The target is an SCP2 domain-containing protein from Acidobacteriota.

Target sequence: MNQPEAVANSSQLSKRAARRLIQRALVLTGRDRHVREHIREARLTMLWVLEDWGFAWTVHLDRGKIEFDRRPAKKPDVTLTWRTAPEFFETEKENWRAESFEYSGPQELMRTLERLYHSFSVSLGGVLRNPVDENGDPLV

Starting binder: PSEEELREALEILRMLLRQAVKELIELFSEPSGDNPEDEEEFFRTWRDIRLFIRMIRRIEEELAQ

Structure prediction before any mutation:
Amino acid sequence: MNQPEAVANSSQLSKRAARRLIQRALVLTGRDRHVREHIREARLTMLWVLEDWGFAWTVHLDRGKIEFDRRPAKKPDVTLTWRTAPEFFETEKENWRAESFEYSGPQELMRTLERLYHSFSVSLGGVLRNPVDENGDPLV
Amino acid sequence: PSEEELREALEILRMLLRQAVKELIELFSEPSGDNPEDEEEFFRTWRDIRLFIRMIRRIEEELAQ
Repeated sequence: MNQPEAVANSSQLSKRAARRLIQRALVLTGRDRHVREHIREARLTMLWVLEDWGFAWTVHLDRGKIEFDRRPAKKPDVTLTWRTAPEFFETEKENWRAESFEYSGPQELMRTLERLYHSFSVSLGGVLRNPVDENGDPLV
Repeated sequence: PSEEELREALEILRMLLRQAVKELIELFSEPSGDNPEDEEEFFRTWRDIRLFIRMIRRIEEELAQ
């Protein structure tokens, strides 16, 4: 069950925790009925990137479902890039766009993705206040 | 401890937990954070987070009876 063979340094623990926090926040975002209505007909592959960590992952939108894949997509429809992990995890900014991501993708998707990210940011804030999975086990 | 005291402890623990998680993330992302004191602080904060989660869980279990 618990494998001690991966005694990680601080960098590995931080990336593992970040991945689990992000995945948990995405699960909560996908359960939001308001979000589900916005992405009900969406079908696309997104790449999310934290440049300072060299850390990237894939978020799939599939007709109302949000799916996480820890492997970065090679041919994403959309790429969202943050310069630093602290900017990504800061969820209490008055103006979330002031330190916004760099967007690469079709212009017509920007409004939908802005709404999705806004909801994700709220969910992430909740996870950061209580960083546990559905079983109450620590994500960190 | 009374139910009210347990609920007050939960509020404090949740605030401490949120602060600790924020600090942990900031400690890792510092580019010039090759300081041994920062590394030690990271592991201390990491362990504190897990302790707070355990304490919260124990109190929640007591309140659920």

All structures and binding outcomes below came from prediction, and none was measured.

## Candidate 1: I25F/F28M

In the binder's first helix, I25 rested against target F89, and F28 against target S14 and W53. I25F/F28M probably impaired binding severely. No reliable complex emerged, and the two substitutions could not be judged separately. The starting design remained the current lead.

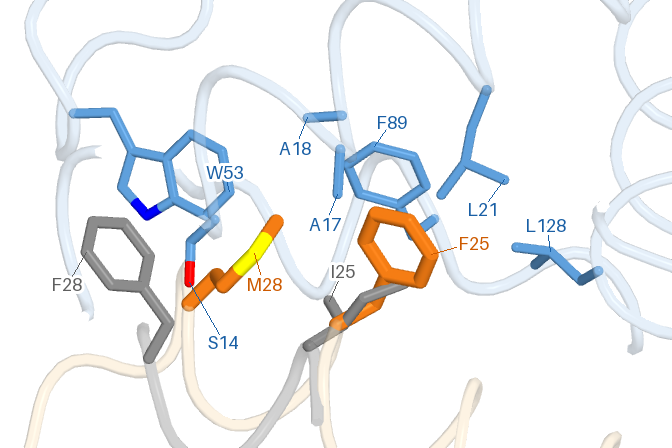
I25F/F28M overlaid on the earlier pose near target S14, W53 and F89, with old side chains gray, new ones orange and target residues blue. These views use one predicted model apiece and draw its polar contacts as dashes; a bond that most other predictions lack is treated as absent in the text.

## Candidate 2: M15D

Binder M15, in helix 1, had no consistent contact with the target. In the M15D variant, the binder's predicted hold was stronger, and it became the current lead. D15 formed a salt bridge with target R129, as did binder E11, while binder R57 lost its bridge to target D137. Pairing the arginine with two carboxylates likely outweighed that loss.

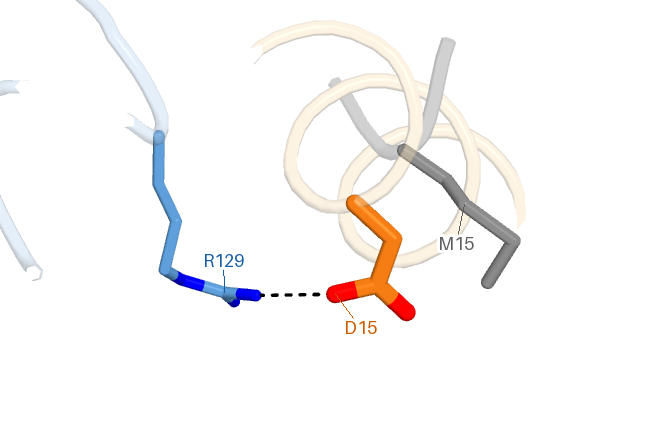
M15D beside target R129.

## Candidate 3: R14Q

Binder R14 lay against target R129, bringing two positive charges together. Predicted affinity went down with R14Q, and the lead was unchanged. Q14 kept the packing and added a hydrogen bond to R129, which looked favorable, so the contacts did not explain the decline.

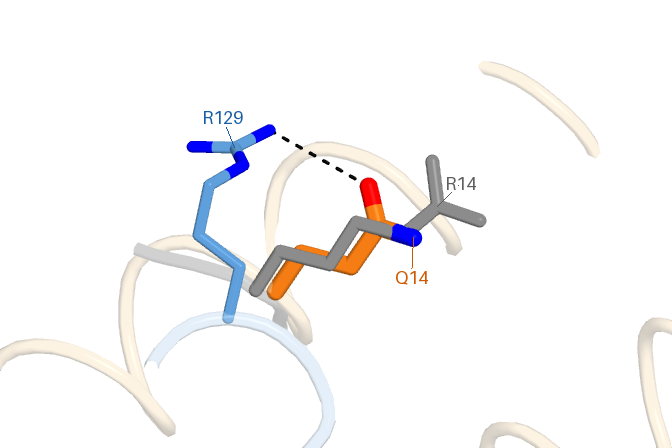
R14Q beside target R129.

## Candidate 4: E11L/L24A

In binder helix 1, E11 formed a salt bridge with target R129, and L24 grazed target S14 and V140. E11L/L24A rendered the binder far less potent in the prediction, with no dependable binding pose. Losing the charge pair or the leucine's bulk could each have contributed.

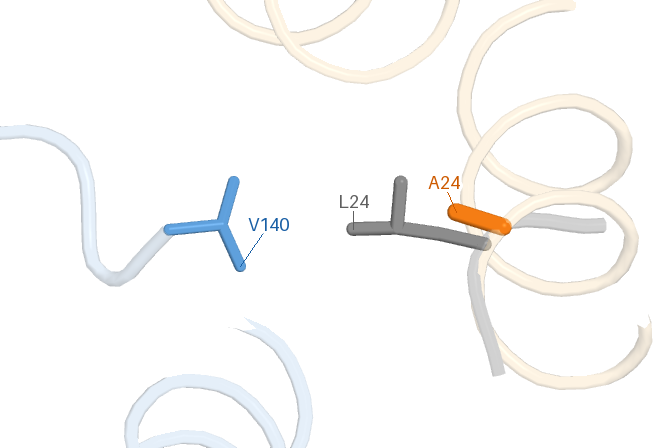
L24A near target V140.

## Candidate 5: I25F

Binder I25 sat against target W53, A85 and F89. With I25F alone installed, the binder was predicted to be far inferior, and the lead stood. The variant could not be placed with confidence. The larger ring may have fitted poorly among the residues then surrounding it.

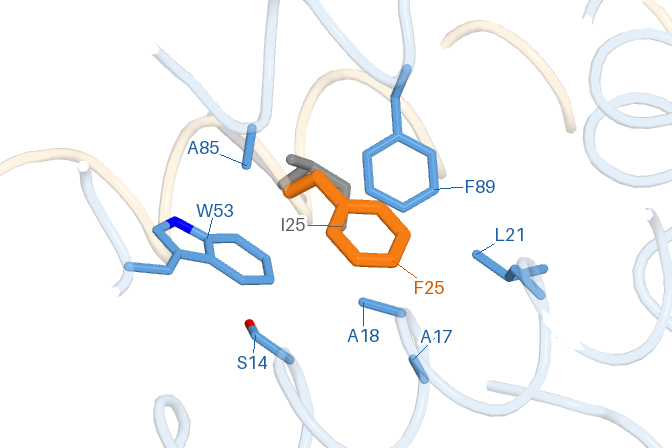
I25F overlaid on the earlier pose near target W53, A85 and F89.

## Candidate 6: D15L/L17D/R50Q

Binder D15 paired with target R129, and L17 packed against target R129 and P131. In helix 2, binder R50 lay on target P138 and hydrogen-bonded to the V140 backbone. With D15L/L17D/R50Q, the modelled association deteriorated sharply, leaving no credible pose. Removing a salt bridge and putting a charge against proline were both plausible costs, though neither was isolated.

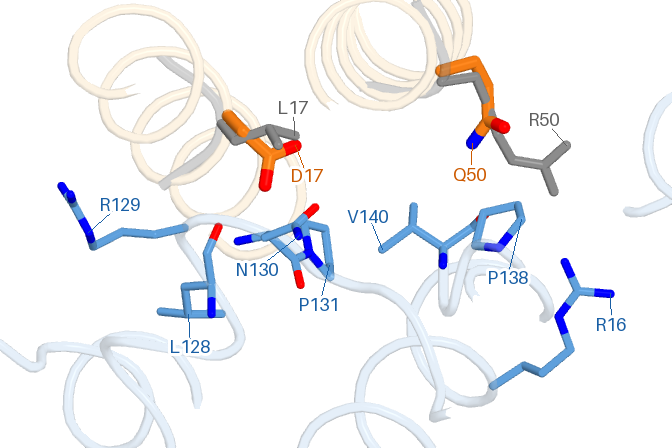
L17D and R50Q overlaid on the earlier pose near target R129, P131, P138 and V140.

## Candidate 7: E39R/R50H

In binder helix 2, E39 hydrogen-bonded to target S10, while R50 held target P138 and the V140 backbone. E39R/R50H probably weakened binding greatly and was set aside. No trustworthy complex formed. Arginine could not accept a hydrogen bond from serine as glutamate could, which offered one possible reason.

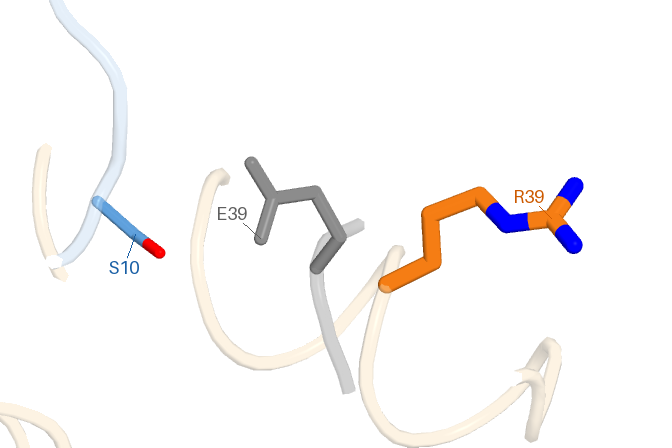
E39R overlaid on the earlier pose near target S10.

## Candidate 8: R18A/R50H

Binder R18 formed a salt bridge with target E92 and packed against target L128 and R129, close to the latter's positive charge. Binder R50 contacted target P138 and V140. In the R18A/R50H variant, the computed hold was stronger, making it the current lead.

A18 gave up the salt bridge but kept the packing and a backbone hydrogen bond to L128, and H50 preserved the contacts of R50. Relief of repulsion near R129 may have helped, although the credit could not be divided. Histidine's acceptability here also pointed to E39R as the likelier problem in candidate 7.

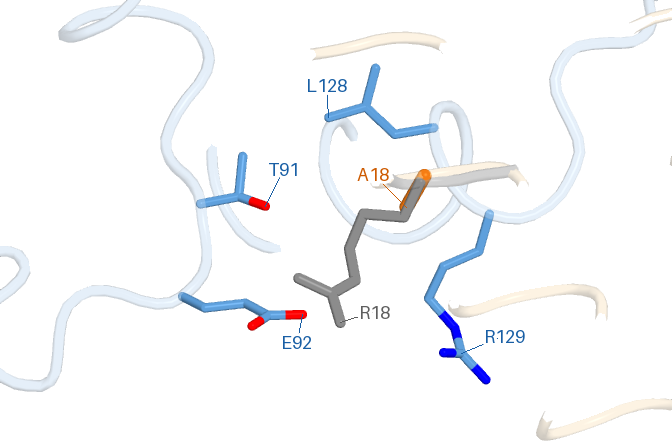
R18A near target E92, L128 and R129.

## Candidate 9: R14Q/L24V/E26A

Binder R14 still lay against target R129, L24 brushed target S14 and V140, and E26 touched target P86. Predicted affinity went up with R14Q/L24V/E26A, and all three were carried forward. Q14 hydrogen-bonded to R129, the V24 backbone hydrogen-bonded to S14, and A26 stayed on P86. Since R14Q alone had been unfavorable earlier, the gain presumably depended on its companions or on the altered lead.

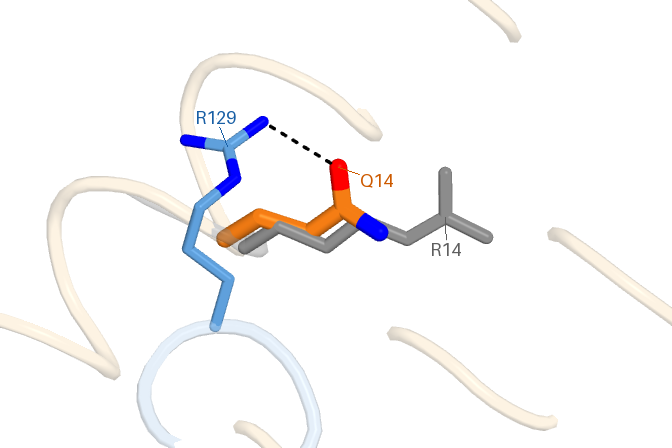
R14Q beside target R129.

## Candidate 10: E60Y

Binder E60, near the end of helix 2, only skimmed target N130. E60Y left the binder neither more nor less potent in the prediction and was not adopted. Tyrosine made equally marginal contact, suggesting that this position contributed little.

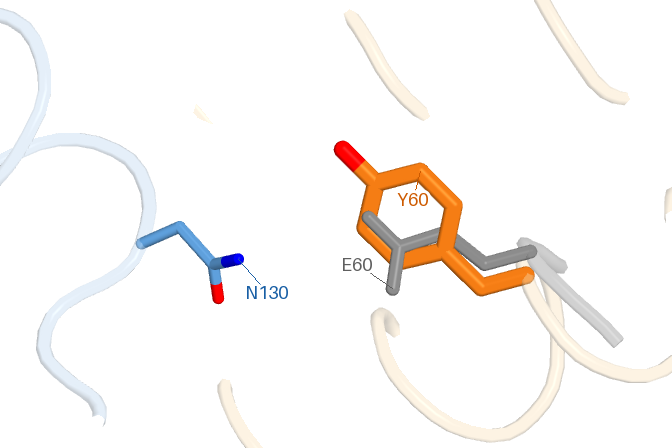
E60Y near target N130.

## Candidate 11: L16M/I25F

Binder L16 had no lasting target contact, and I25 still rested on target W53, A85 and F89. With L16M/I25F installed, the binder was predicted to be superior and became the current lead.

M16 made no regular contact either, but F25 reached target S14, A17, A18, L21, W53 and F89. Fuller packing of this largely hydrophobic pocket likely offset the loss of backbone hydrogen bonds from binder A18 and V24. I25F had fared badly in candidates 1 and 5, so L16M or the intervening substitutions, perhaps the smaller neighbors at 24 and 26, may have let the ring settle.

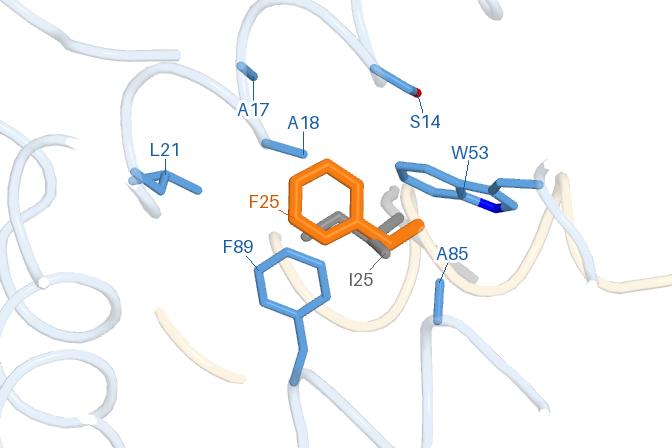
I25F among target S14, A17, A18, L21, W53 and F89.

## Candidate 12: L17M/V24T/F42R

Binder L17 lay on target P131, V24 grazed target S14, and F42 in helix 2 covered target S10 and L13. With L17M/V24T/F42R, the modelled association deteriorated greatly, and the lead was retained. M17 added contact with target R129, T24 drew away, and R42 touched only S10. Binder W46 also lost L13, so uncovering that hydrophobic side chain was a plausible cost.

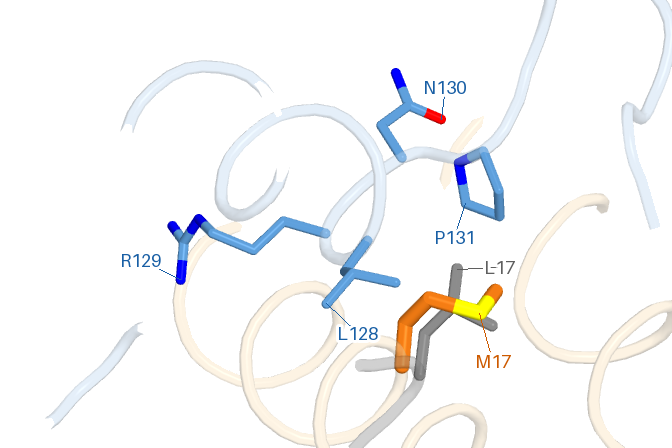
L17M near target R129 and P131.

## Candidate 13: L17P/E39M

Binder L17 packed against target P131, and E39 hydrogen-bonded to target S10. L17P/E39M probably impaired binding severely, and no convincing pose was found. Proline could have distorted helix 1, while methionine lacked the carboxylate that had engaged S10.

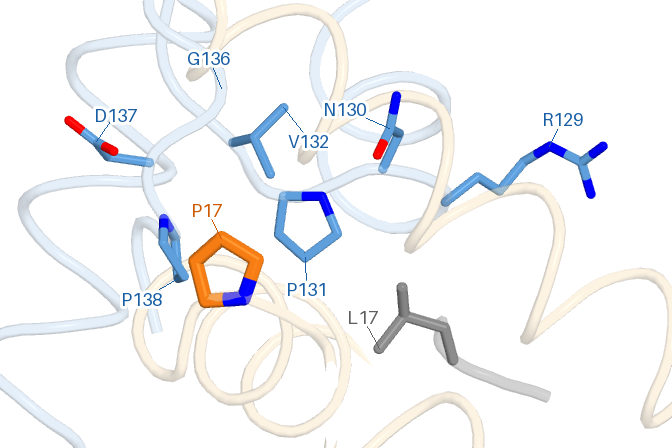
L17P overlaid on the earlier pose near target R129, N130 and P131.

## Candidate 14: W46K

Binder W46, in helix 2, spanned target L13 and V140. In the W46K variant, the predicted hold was weaker, so tryptophan stayed. K46 hydrogen-bonded to the V140 backbone but packed against neither residue, and binder F28 lost target W53. The new polar contact apparently could not replace a broad nonpolar surface.

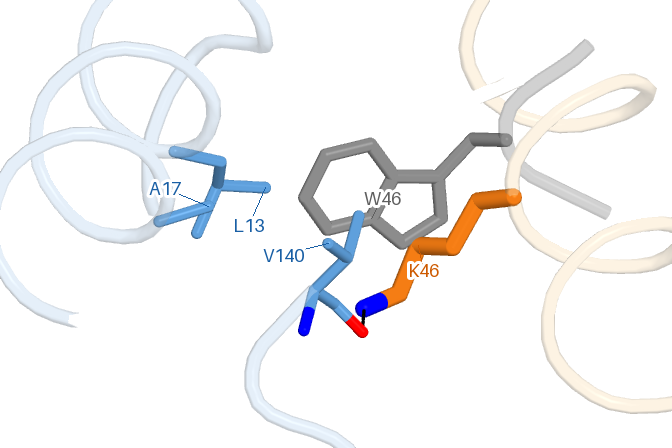
W46K near target L13, A17 and V140.

## Candidate 15: S29D/I49M

Binder S29 hydrogen-bonded to target D52 and touched P86, while binder I49 packed against target V140. Predicted affinity fell steeply with S29D/I49M, and the lead stood. D29 lost its contacts, plausibly repelled by D52. M49 still touched V140, but binder W46 and H50 no longer did, so either substitution could have unsettled the interface.

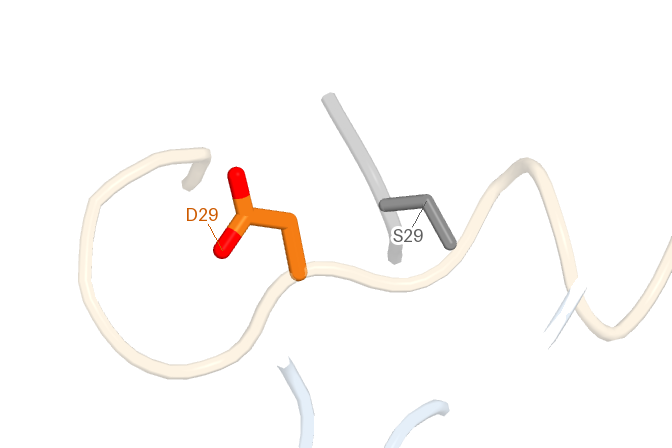
S29D with the old binder overlaid on the new pose and no target residue near enough to draw.

## Candidate 16: E39V/I49Q

Binder E39 hydrogen-bonded to target S10, and I49 rested on target V140. E39V/I49Q rendered the binder much less potent in the model and was dropped. V39 merely brushed target Q3, A6 and V7, while Q49 remained against V140. The missing hydrogen bond and a polar amide beside valine were both possible causes.

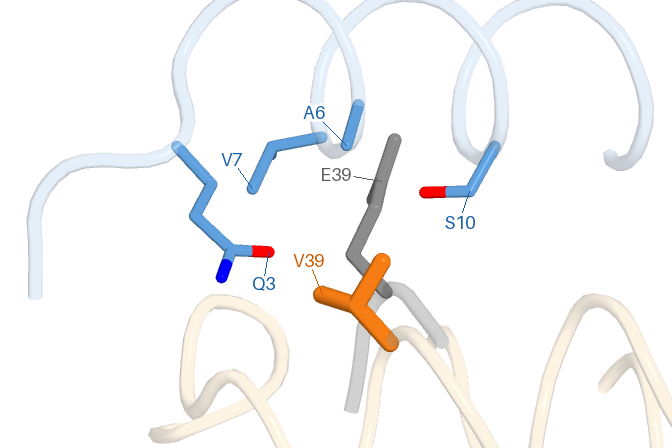
E39V near target Q3, A6, V7 and S10.

## Candidate 17: D15N/F42N

Binder D15 formed a salt bridge with target R129, and F42 packed against target S10 and L13. With D15N/F42N installed, the binder was predicted to be far inferior, leaving the lead in place. N15 and N42 hydrogen-bonded to R129 and S10 respectively, but position 42 lost L13 and binder E11 also lost its bridge to R129. Hydrogen bonds seemed a poor exchange for charge pairing and aromatic packing.

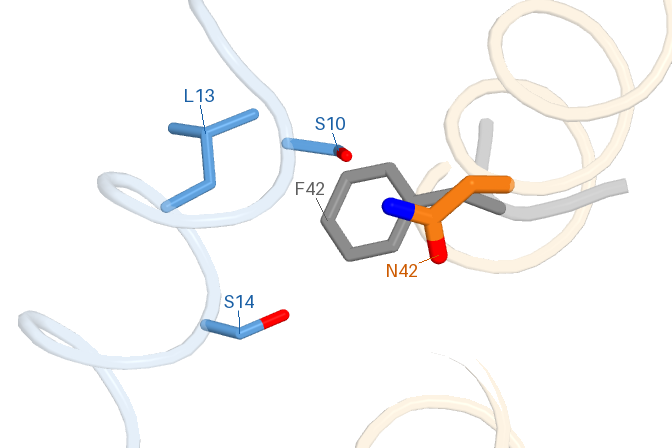
F42N near target S10, L13 and S14.

## Candidate 18: F28M

Binder F28 lay against target S11, S14 and W53. With F28M, the modelled association held about level, and the lead kept phenylalanine. M28 retained all three contacts and added target K15, although binder H50 lost target P138. A flexible hydrophobic side chain appeared sufficient here.

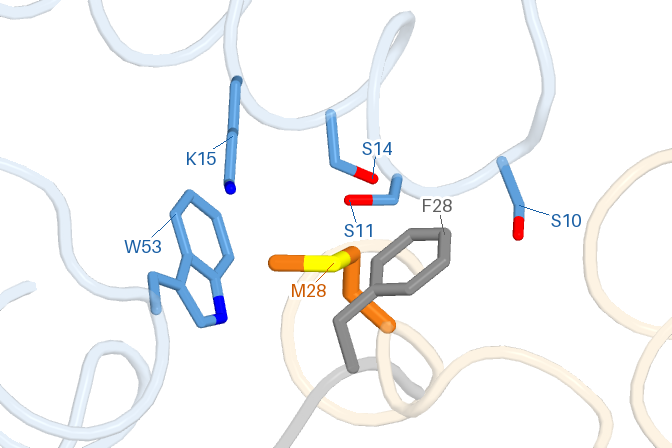
F28M near target S11, S14, K15 and W53.

## Candidate 19: F43A

Binder F43, in helix 2, touched target L13. F43A probably made no difference to binding and was not retained. A43 lost the contact, which may have mattered little because binder F42 and W46 also covered L13.

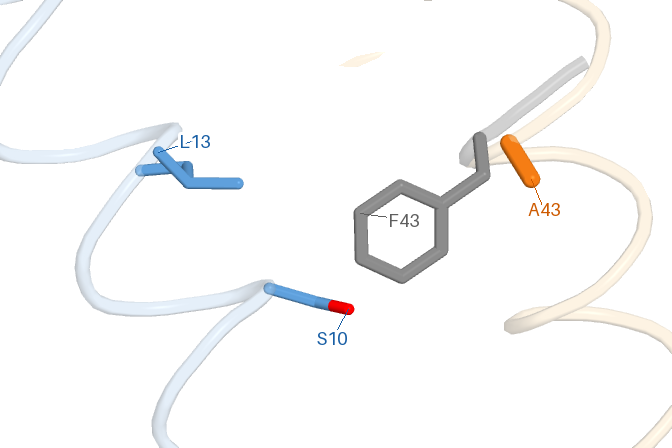
F43A near target S10 and L13.

## What the predictions favored

The best design was candidate 11, carrying R14Q/M15D/L16M/R18A/L24V/I25F/E26A/R50H. It was predicted to bind far better than the starting design, with a confidently modelled interface.

Final binder: PSEEELREALEILQDMLAQAVKEVFALFSEPSGDNPEDEEEFFRTWRDIHLFIRMIRRIEEELAQ

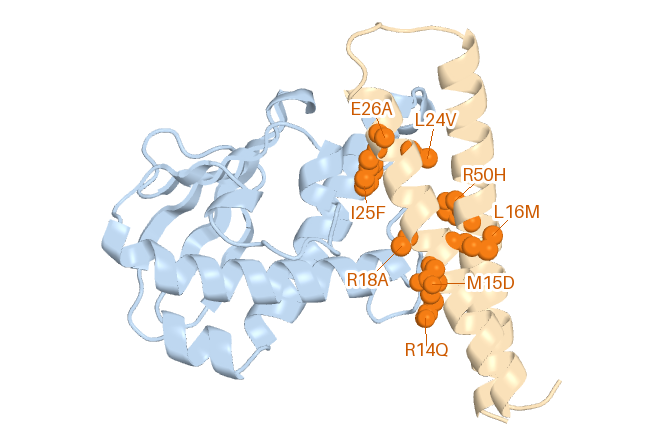
The final complex, with the target pale blue, the binder pale orange and side chains that differ from the start as orange spheres.

On binder helix 1, the predictions favored acidic residues at 11 and 15 around target R129, with the clearest evidence at 15. The best design had neutral residues at 14 and 18 and leucine at 17 against target P131. Phenylalanine at 25 filled the pocket by target W53 and F89, but succeeded only alongside other substitutions. Position 28 accepted phenylalanine or methionine, and serine at 29 suited target D52.

On binder helix 2, the predictions favored glutamate at 39 for target S10, aromatic residues at 42 and 46 over target L13, and isoleucine at 49 against target V140. Histidine or arginine at 50 engaged target P138 and the V140 backbone. Positions 43 and 60 tolerated the substitutions tried.

Lysine at 46 was disfavored on its own. Other substitutions to avoid, on the weaker evidence of combined changes, were proline or aspartate at 17, aspartate at 29, polar residues at 42 or 49, and removal of the carboxylates at 11, 15 or 39.